# Designing a minibinder for a loop-rich face of flavodoxin

A phenylalanine sits in one of the surface loops of flavodoxin, a small electron-transfer protein, with tyrosines and aspartates among its neighbors. Our target is a flavodoxin from Bacillaceae, and the binder is a helical miniprotein of 88 residues. Every structure here is computed, and every change in binding is a model's estimate, with nothing measured.

Target sequence: MSVLLVYATLSGHTEELAELIKDRLEEADITVDVKEAYEAEPHEFASYDLVIIGTYTFGDGDIPDDVIDFYEELQQTDLTGQLFALFGSGDTSYEHFAGAVDRMDEAIREQQGMLIATKMKFDSDNDIQETEEQVDTFVAEILDARDQWQVHG

Starting binder: SKPEAYFRNLVLTFKDMADHGRENGEDDPVFKADAKQAAEIVEVLKEKAGPEIMKKVKEEIDKQLEIASKDPKLKKMVEELEKLKKQL

A model of the two together, with the target as the first chain:
Amino acid sequence: MSVLLVYATLSGHTEELAELIKDRLEEADITVDVKEAYEAEPHEFASYDLVIIGTYTFGDGDIPDDVIDFYEELQQTDLTGQLFALFGSGDTSYEHFAGAVDRMDEAIREQQGMLIATKMKFDSDNDIQETEEQVDTFVAEILDARDQWQVHG
Amino acid sequence: SKPEAYFRNLVLTFKDMADHGRENGEDDPVFKADAKQAAEIVEVLKEKAGPEIMKKVKEEIDKQLEIASKDPKLKKMVEELEKLKKQL
């Protein structure tokens, strides 16, 4: 069983989250391939049981410019039968806190993909303990859904 | 390229920062969040961008300094832009 973890980061916060998620999944004997969004193409998703996407947010809920090509390609890919989990960072001062994650969710659902876990959103100013607790919860939800992966795979 | 995309984000961040400073004041949470994001983008550009993009960064900061210095509602923005200029 295999996971593709795709991430986009500005100052390294989303990358640190991706590394934590990868480490937790590997502790559960799950193989994780990691790519930055500019390296990933949605046509390769079918090779994986689960695709995890982590993105930072530009300003008040916008897809960052360095993620826009990946996002637009996702909007044009048939994702029927593909399982996803989403995470990302933002700043709670904005009205649309971590809204790029919500835009990814909309694109995935529009293309018939499915989320298997609650979207994980955090403020990049949170301390490491708060961050690790959120990651542990996110990974636990993914692991609890493992029977869905095996049934579909 | 990622540095070019980051530069475009920086320009848009300065515009949003100035708009919020004028409309809502410079103690506004969105103004403060934009200032933080601009500083983060500049630090990433210093690390990853080449001389051509860094020249554009310097020129954009100077342009925004000239504009903000003429506006009494943007005194903190001048301070933030001067900090960014010193980081370069």
């Amino acid at each position: 069983m295999s996971v593709l973890l795709v991430y986009a980061t500005l100052s390294g916060h989303t990358e640190e989250l991706a590394e934590l998620i990868k480490d937790r999944l590997e502790e559960a004997d799950i193989t994780v391939d990691v790519k930055e969004a500019y390296e990933a193409e949605p046509h390769e998703f079918a090779s994986y049981d689960l695709v995890i996407i982590g993105t930072y947010t530009f300003g008040d809920g916008d897809i960052p410019d360095d993620v826009i090509d990946f996002y637009e390609e996702l909007q044009q890919t048939d994702l029927t039968g593909q399982l996803f989990a989403l995470f990302g960072s933002g700043d709670t001062s904005y009205e649309h806190f971590a809204g790029a994650v919500d835009r990814m969710d909309e694109a995935i659902r529009e293309q018939q993909g499915m989320l298997i876990a609650t979207k994980m959103k955090f403020d990049s100013d949170n301390d490491i303990q708060e961050t690790e607790e959120q990651v542990d919860t996110f990974v636990a939800e993914i692991l609890d859904a493992r029977d869905q992966w095996q049934v579909h795979g | 390229s990622k540095p070019e995309a980051y530069f475009r984000n920086l320009v848009l961040t300065f515009k949003d920062m100035a708009d919020h400073g004028r409309e809502n004041g410079e103690d506004d949470p969105v103004f403060k969040a934009d200032a933080k994001q601009a500083a983060e983008i500049v630090e990433v550009l210093k690390e990853k961008a080449g001389p051509e993009i860094m020249k554009k960064v310097k020129e954009e900061i100077d342009k925004q300094l000239e504009i903000a210095s003429k506006d009494p509602k943007l005194k903190k923005m001048v301070e933030e832009l001067e900090k960014l200029k010193k980081q370069l």

The model cannot place this starting binder on the target with confidence. Each step edits the best design so far and is compared with it.

## Step 1: Position 9

Changing the binder's asparagine 9 to glutamine raises predicted affinity. The complex now has a well-defined arrangement, in which Gln9, on helix 1, rests against the target's Phe58, Pro64 and Asp65 and hydrogen-bonds to the Asp65 backbone. Glutamine carries the same amide as asparagine on a chain one carbon longer, and that reach probably matters. The edit is kept.

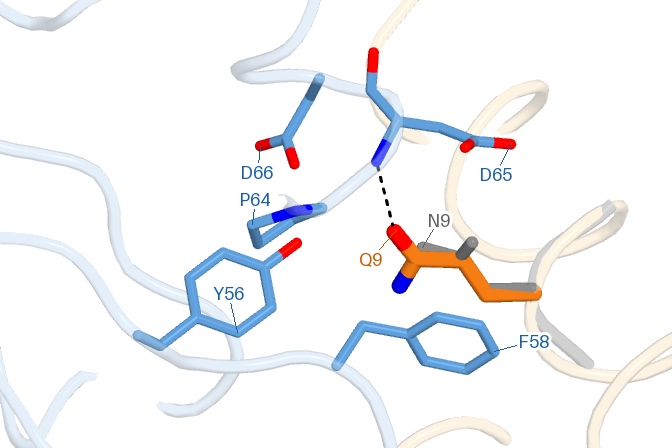
Asparagine 9 to glutamine beside the target's Tyr56, Phe58, Pro64 and Asp65, with the old side chain gray, the new one orange and target residues blue. In every panel, a dashed line is a polar contact in that particular model; a bond that most other predictions lack is treated as absent in the text.

## Step 2: Position 41

With isoleucine 41 to arginine, predicted affinity falls sharply. Ile41, on helix 2, lay against the target's Leu10, while the variant has no dependable placement. A long, charged side chain is likely a poor partner for that greasy leucine. Ile41 stays.

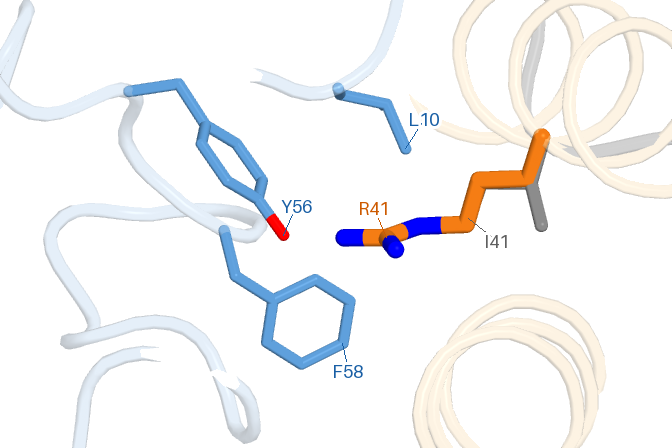
Isoleucine 41 to arginine, overlaid on the earlier pose, near the target's Leu10, Tyr56 and Phe58.

## Step 3: Positions 5 and 40

Alanine 5 to arginine, together with glutamate 40 to phenylalanine, brings a large fall in predicted affinity. The binder's Ala5 sat close to the target's Asp65 and Asp66, and its Glu40 touched Leu10 and hydrogen-bonded to Ser11. Arginine may be too bulky despite its complementary charge, and phenylalanine cannot make that bond. The docking becomes uncertain, and neither edit is kept.

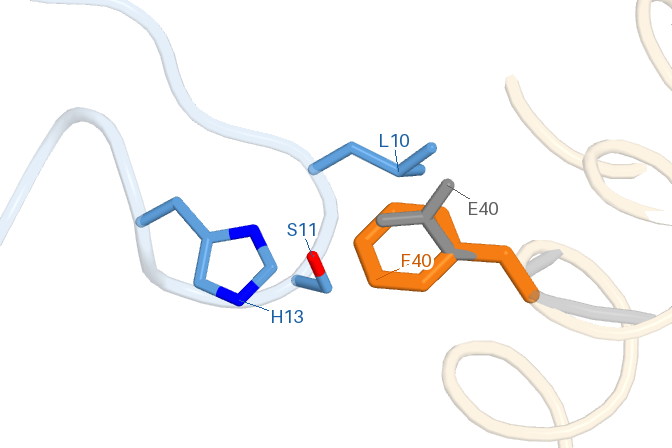
Glutamate 40 to phenylalanine, overlaid on the earlier pose, near the target's Leu10, Ser11 and His13.

## Step 4: Positions 33, 36 and 40

Next come alanine 33 to leucine, lysine 36 to isoleucine and glutamate 40 to phenylalanine, and predicted affinity falls steeply. On helix 2, Ala33 touched the target's Tyr94, and Lys36 formed salt bridges with its Asp91 and Asp125. Isoleucine cannot pair with those acids, and the bond to the target's Ser11 is again impossible. Any of the edits could explain why the model loses the pose, and all are dropped.

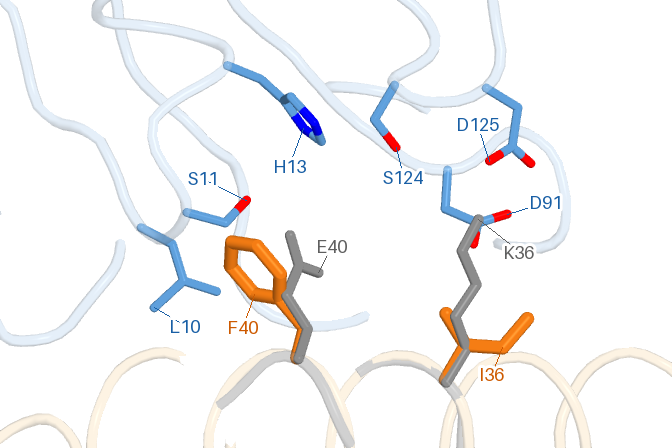
Glutamate 40 to phenylalanine and lysine 36 to isoleucine, overlaid on the earlier pose, near the target's Ser11, Asp91 and Asp125.

## Step 5: Positions 33, 34 and 40

Predicted affinity falls with alanine 33 to leucine, aspartate 34 to glutamate and glutamate 40 to proline. The binder's Asp34 hydrogen-bonded to the target's Tyr94, and a longer acid may overshoot that partner. Proline, lacking a backbone amide hydrogen, also tends to disrupt helices. No reliable complex emerges to separate these possibilities, and the edits are set aside.

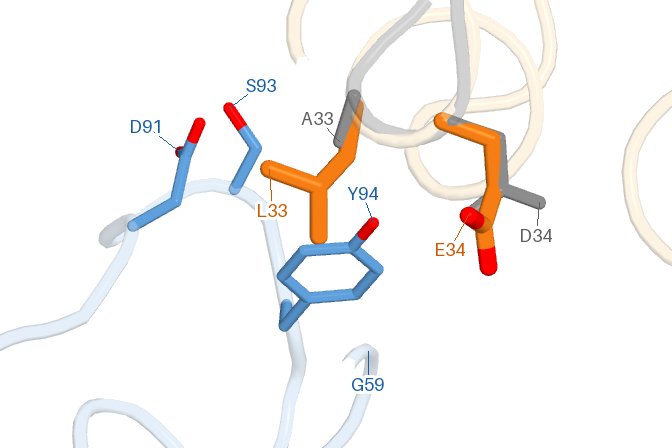
Alanine 33 to leucine and aspartate 34 to glutamate, overlaid on the earlier pose, near the target's Ser93 and Tyr94.

## Step 6: Positions 34, 37 and 40

This step combines aspartate 34 to glutamate, glutamine 37 to arginine and glutamate 40 to arginine, and predicted affinity falls a long way. The binder's Gln37 leaned on the target's Phe58 and hydrogen-bonded to the Gly59 backbone. Altering three hydrogen-bonding residues along helix 2 leaves the placement unresolved, so extra positive charge alone seems insufficient, even on an acidic target. None is retained.

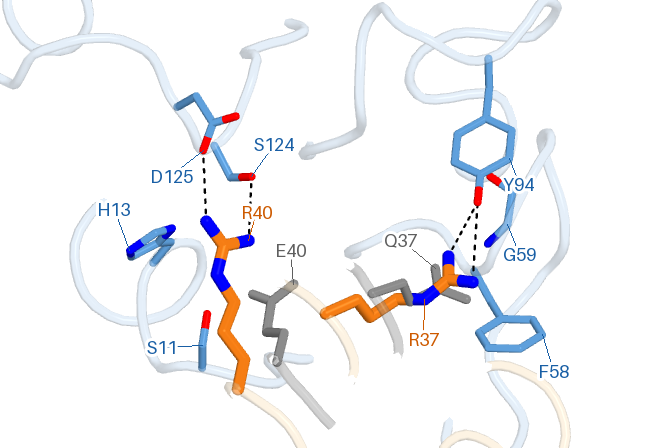
Glutamate 40 to arginine and glutamine 37 to arginine near the target's Ser11, Phe58 and Gly59.

## Step 7: Positions 9, 12 and 40

Glutamine 9 to lysine, leucine 12 to glutamine and glutamate 40 to aspartate together lower predicted affinity. The binder's Gln9 and Leu12 both touched the target's Phe58. Lysine lacks the amide of the first, glutamine is more polar than the second, and aspartate may fall short of the target's Ser11. Without a trustworthy pose these remain guesses, and the edits are discarded.

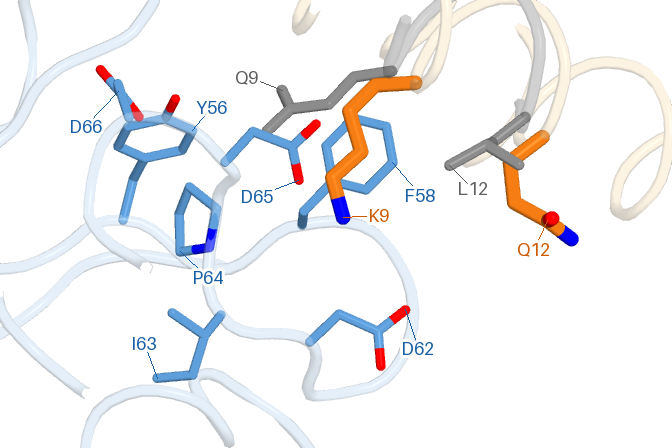
Glutamine 9 to lysine and leucine 12 to glutamine near the target's Phe58, Pro64 and Asp65.

## Step 8: Position 9

On its own, glutamine 9 to phenylalanine makes predicted affinity fall heavily. A ring might seem a natural neighbor for the target's Phe58 and Pro64, but it cannot hydrogen-bond to the Asp65 backbone, and the binder no longer docks convincingly. Taken with the original asparagine, this suggests that both length and polarity count. Gln9 remains.

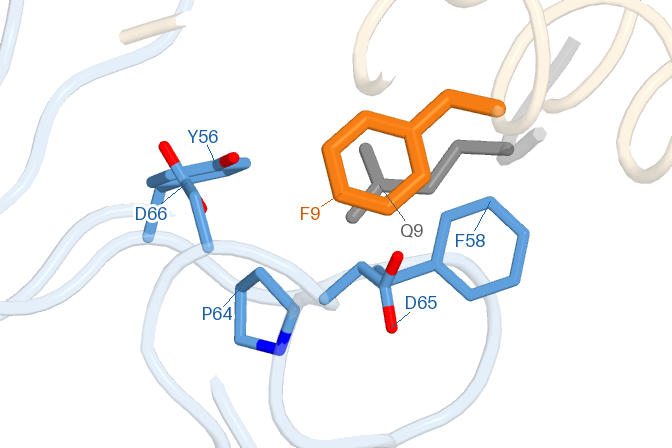
Glutamine 9 to phenylalanine beside the target's Tyr56, Phe58, Pro64 and Asp65.

## Step 9: Positions 6, 9 and 40

Tyrosine 6 to arginine, glutamine 9 to arginine and glutamate 40 to aspartate produce a large fall in predicted affinity. The binder's Tyr6 lay against the target's Leu10 and hydrogen-bonded to the Thr9 backbone. Arginine can donate hydrogen bonds, but may fit poorly where a ring or a neutral amide sat. The pose is uncertain, no single edit can be blamed, and all are rejected.

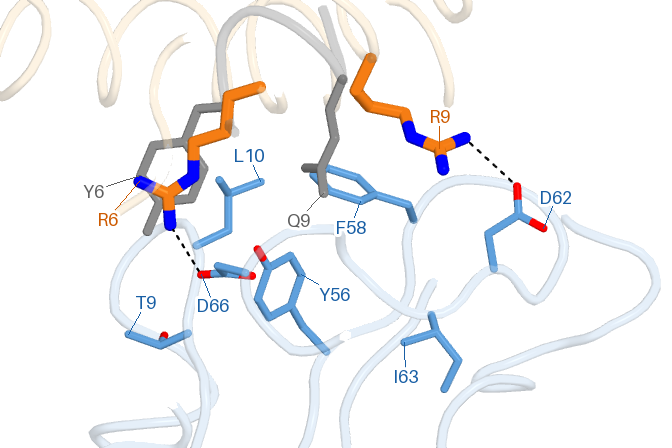
Glutamine 9 to arginine and tyrosine 6 to arginine near the target's Thr9, Leu10, Tyr56 and Phe58.

## Step 10: Positions 8, 33 and 34

After arginine 8 to asparagine, alanine 33 to leucine and aspartate 34 to threonine, predicted affinity falls markedly. The binder's Arg8 had a salt bridge to the target's Asp65, which neutral asparagine cannot supply, and the other edits alter residues that met its Tyr94. Both helices may lose their grip, since no clear binding mode survives. The best design so far is unchanged.

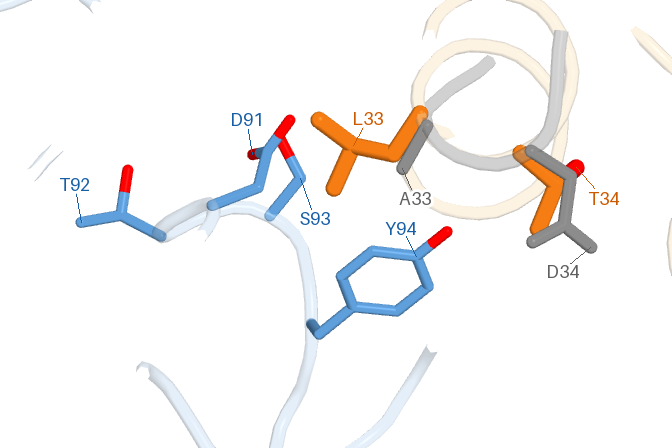
Alanine 33 to leucine and aspartate 34 to threonine, overlaid on the earlier pose, near the target's Ser93 and Tyr94.

## Step 11: Positions 13 and 34

Pairing threonine 13 to tyrosine with aspartate 34 to tryptophan, we see predicted affinity fall sharply. The binder's Thr13 only grazed the target's Phe58, while Asp34 bonded to its Tyr94. Two large rings could crowd these loops, though the model offers no firm placement to confirm it. Neither goes forward.

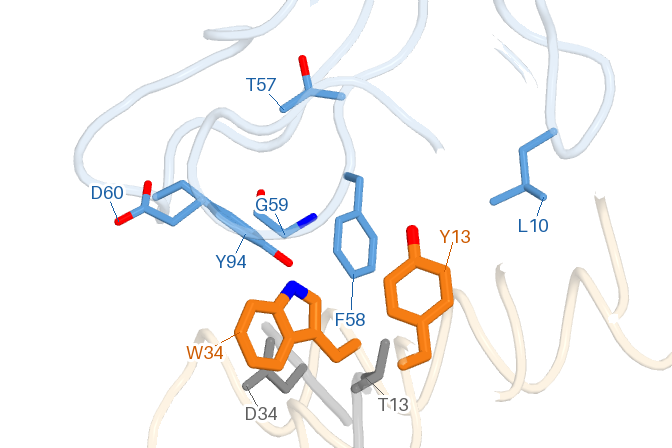
Aspartate 34 to tryptophan and threonine 13 to tyrosine near the target's Phe58, Gly59 and Tyr94.

## Step 12: Positions 12 and 37

With leucine 12 to lysine and glutamine 37 to methionine, predicted affinity rises greatly. The binder's Lys12 keeps leucine's contact with the target's Phe58 and adds a salt bridge to Asp65, a good use of a hydrocarbon stem with a charged tip. Met37 also touches Phe58, but gives up the hydrogen bond to the target's Gly59. The salt bridge is a plausible source of the gain, though the edits arrive together. Both are carried forward.

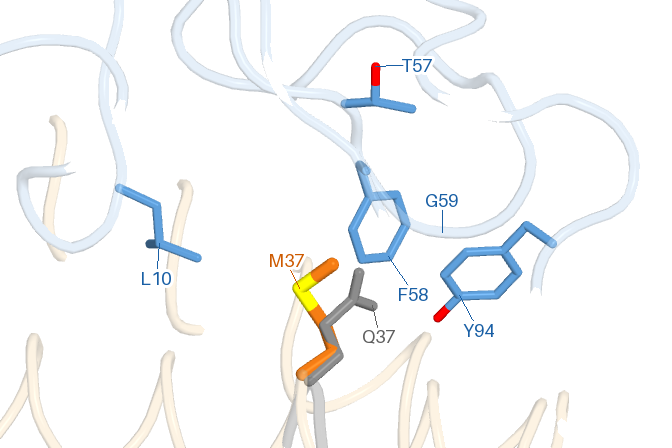
Glutamine 37 to methionine near the target's Thr57, Phe58 and Gly59.

## Step 13: Position 33

Alanine 33 to leucine, now alone, causes a steep fall in predicted affinity. Leu33 still touches the target's Tyr94 and also reaches Ser93. Elsewhere, however, the binder's Val30 loses contact with Tyr94, Asp34 loses its hydrogen bond to it, and Val44 parts from the target's Ser11. The larger side chain seems to wedge helix 2 away, which may also have contributed in steps 4, 5 and 10. Ala33 stays.

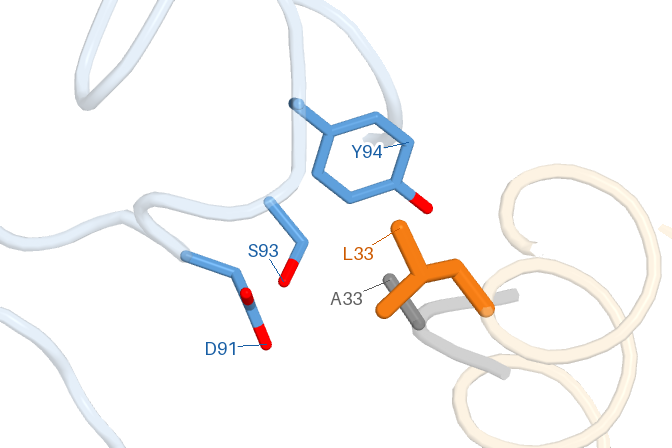
Alanine 33 to leucine beside the target's Asp91, Ser93 and Tyr94.

## Step 14: Positions 37, 39 and 51

Methionine 37 to glutamine, alanine 39 to serine and proline 51 to glutamate together raise predicted affinity. The binder's Gln37 holds the contact with the target's Phe58 and regains the Gly59 backbone bond. Positions 39, on helix 2, and 51, on helix 3, have no consistent target contact before or after. The restored bond is the visible explanation, although indirect effects of the other edits remain possible. All three are kept.

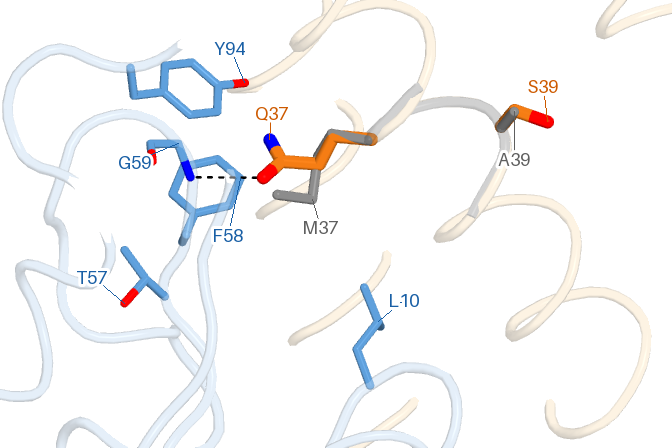
Methionine 37 to glutamine and alanine 39 to serine, with the target's Leu10, Phe58 and Gly59.

## Step 15: Positions 12 and 37

Lysine 12 to phenylalanine plus glutamine 37 to arginine makes predicted affinity fall drastically. Both original side chains touched the target's Phe58. Phenylalanine cannot form the salt bridge to its Asp65, and arginine may be too large beside its Gly59. The model can no longer settle on a complex, and both edits are dropped.

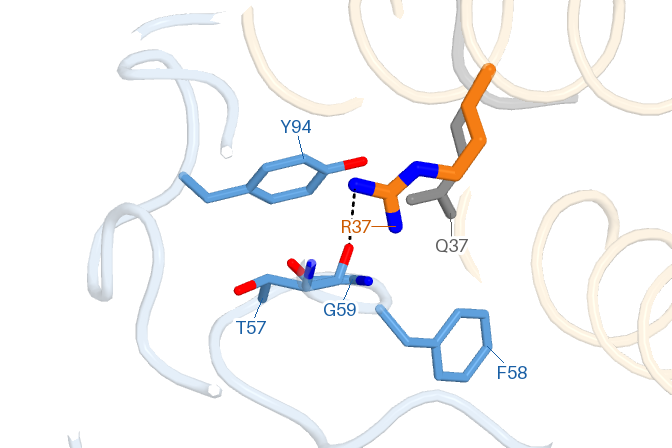
Glutamine 37 to arginine near the target's Thr57, Phe58, Gly59 and Tyr94.

## What this target wants

The best design overall comes from step 14. It has a confidently modelled interface and far higher predicted affinity than the start, from which it differs at Gln9, Lys12, Ser39 and Glu51.

Final binder: SKPEAYFRQLVKTFKDMADHGRENGEDDPVFKADAKQASEIVEVLKEKAGEEIMKKVKEEIDKQLEIASKDPKLKKMVEELEKLKKQL

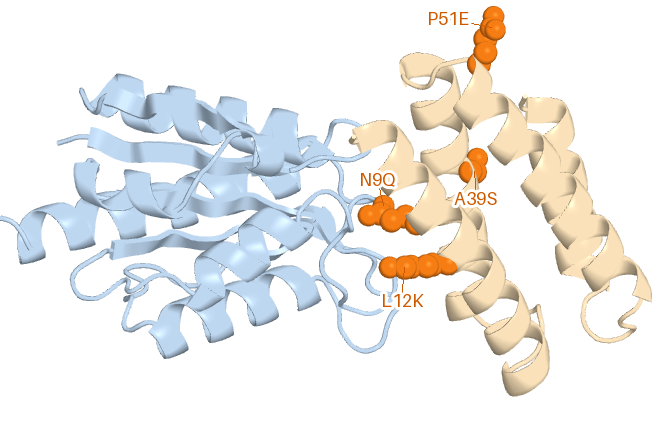
The final complex, with the target pale blue, the binder pale orange and side chains that differ from the start as orange spheres.

The predictions favor surrounding the target's Phe58 with side chains that have nonpolar stems and polar tips. The binder's Gln9 bonds to the target's Tyr56 and Asp65 backbone, Gln37 to the Gly59 backbone, and Lys12 pairs with Asp65.

Positive charge appears useful where it meets a specific acid: the binder's Lys2 with the target's Glu36, Arg8 with Asp65, and Lys36 with Asp91 and Asp125. The target's Leu10 is covered by the binder's Tyr6, Ile41 and Val44, and its Tyr94 by Val30, a small Ala33 and a hydrogen-bonding Asp34. The binder's Glu40 is absent from the final contacts and was never edited alone, so its role is open.

The clearest things the predictions disfavor are an aromatic ring at binder position 9, extra bulk at 33 and arginine in place of the hydrophobic residue at 41.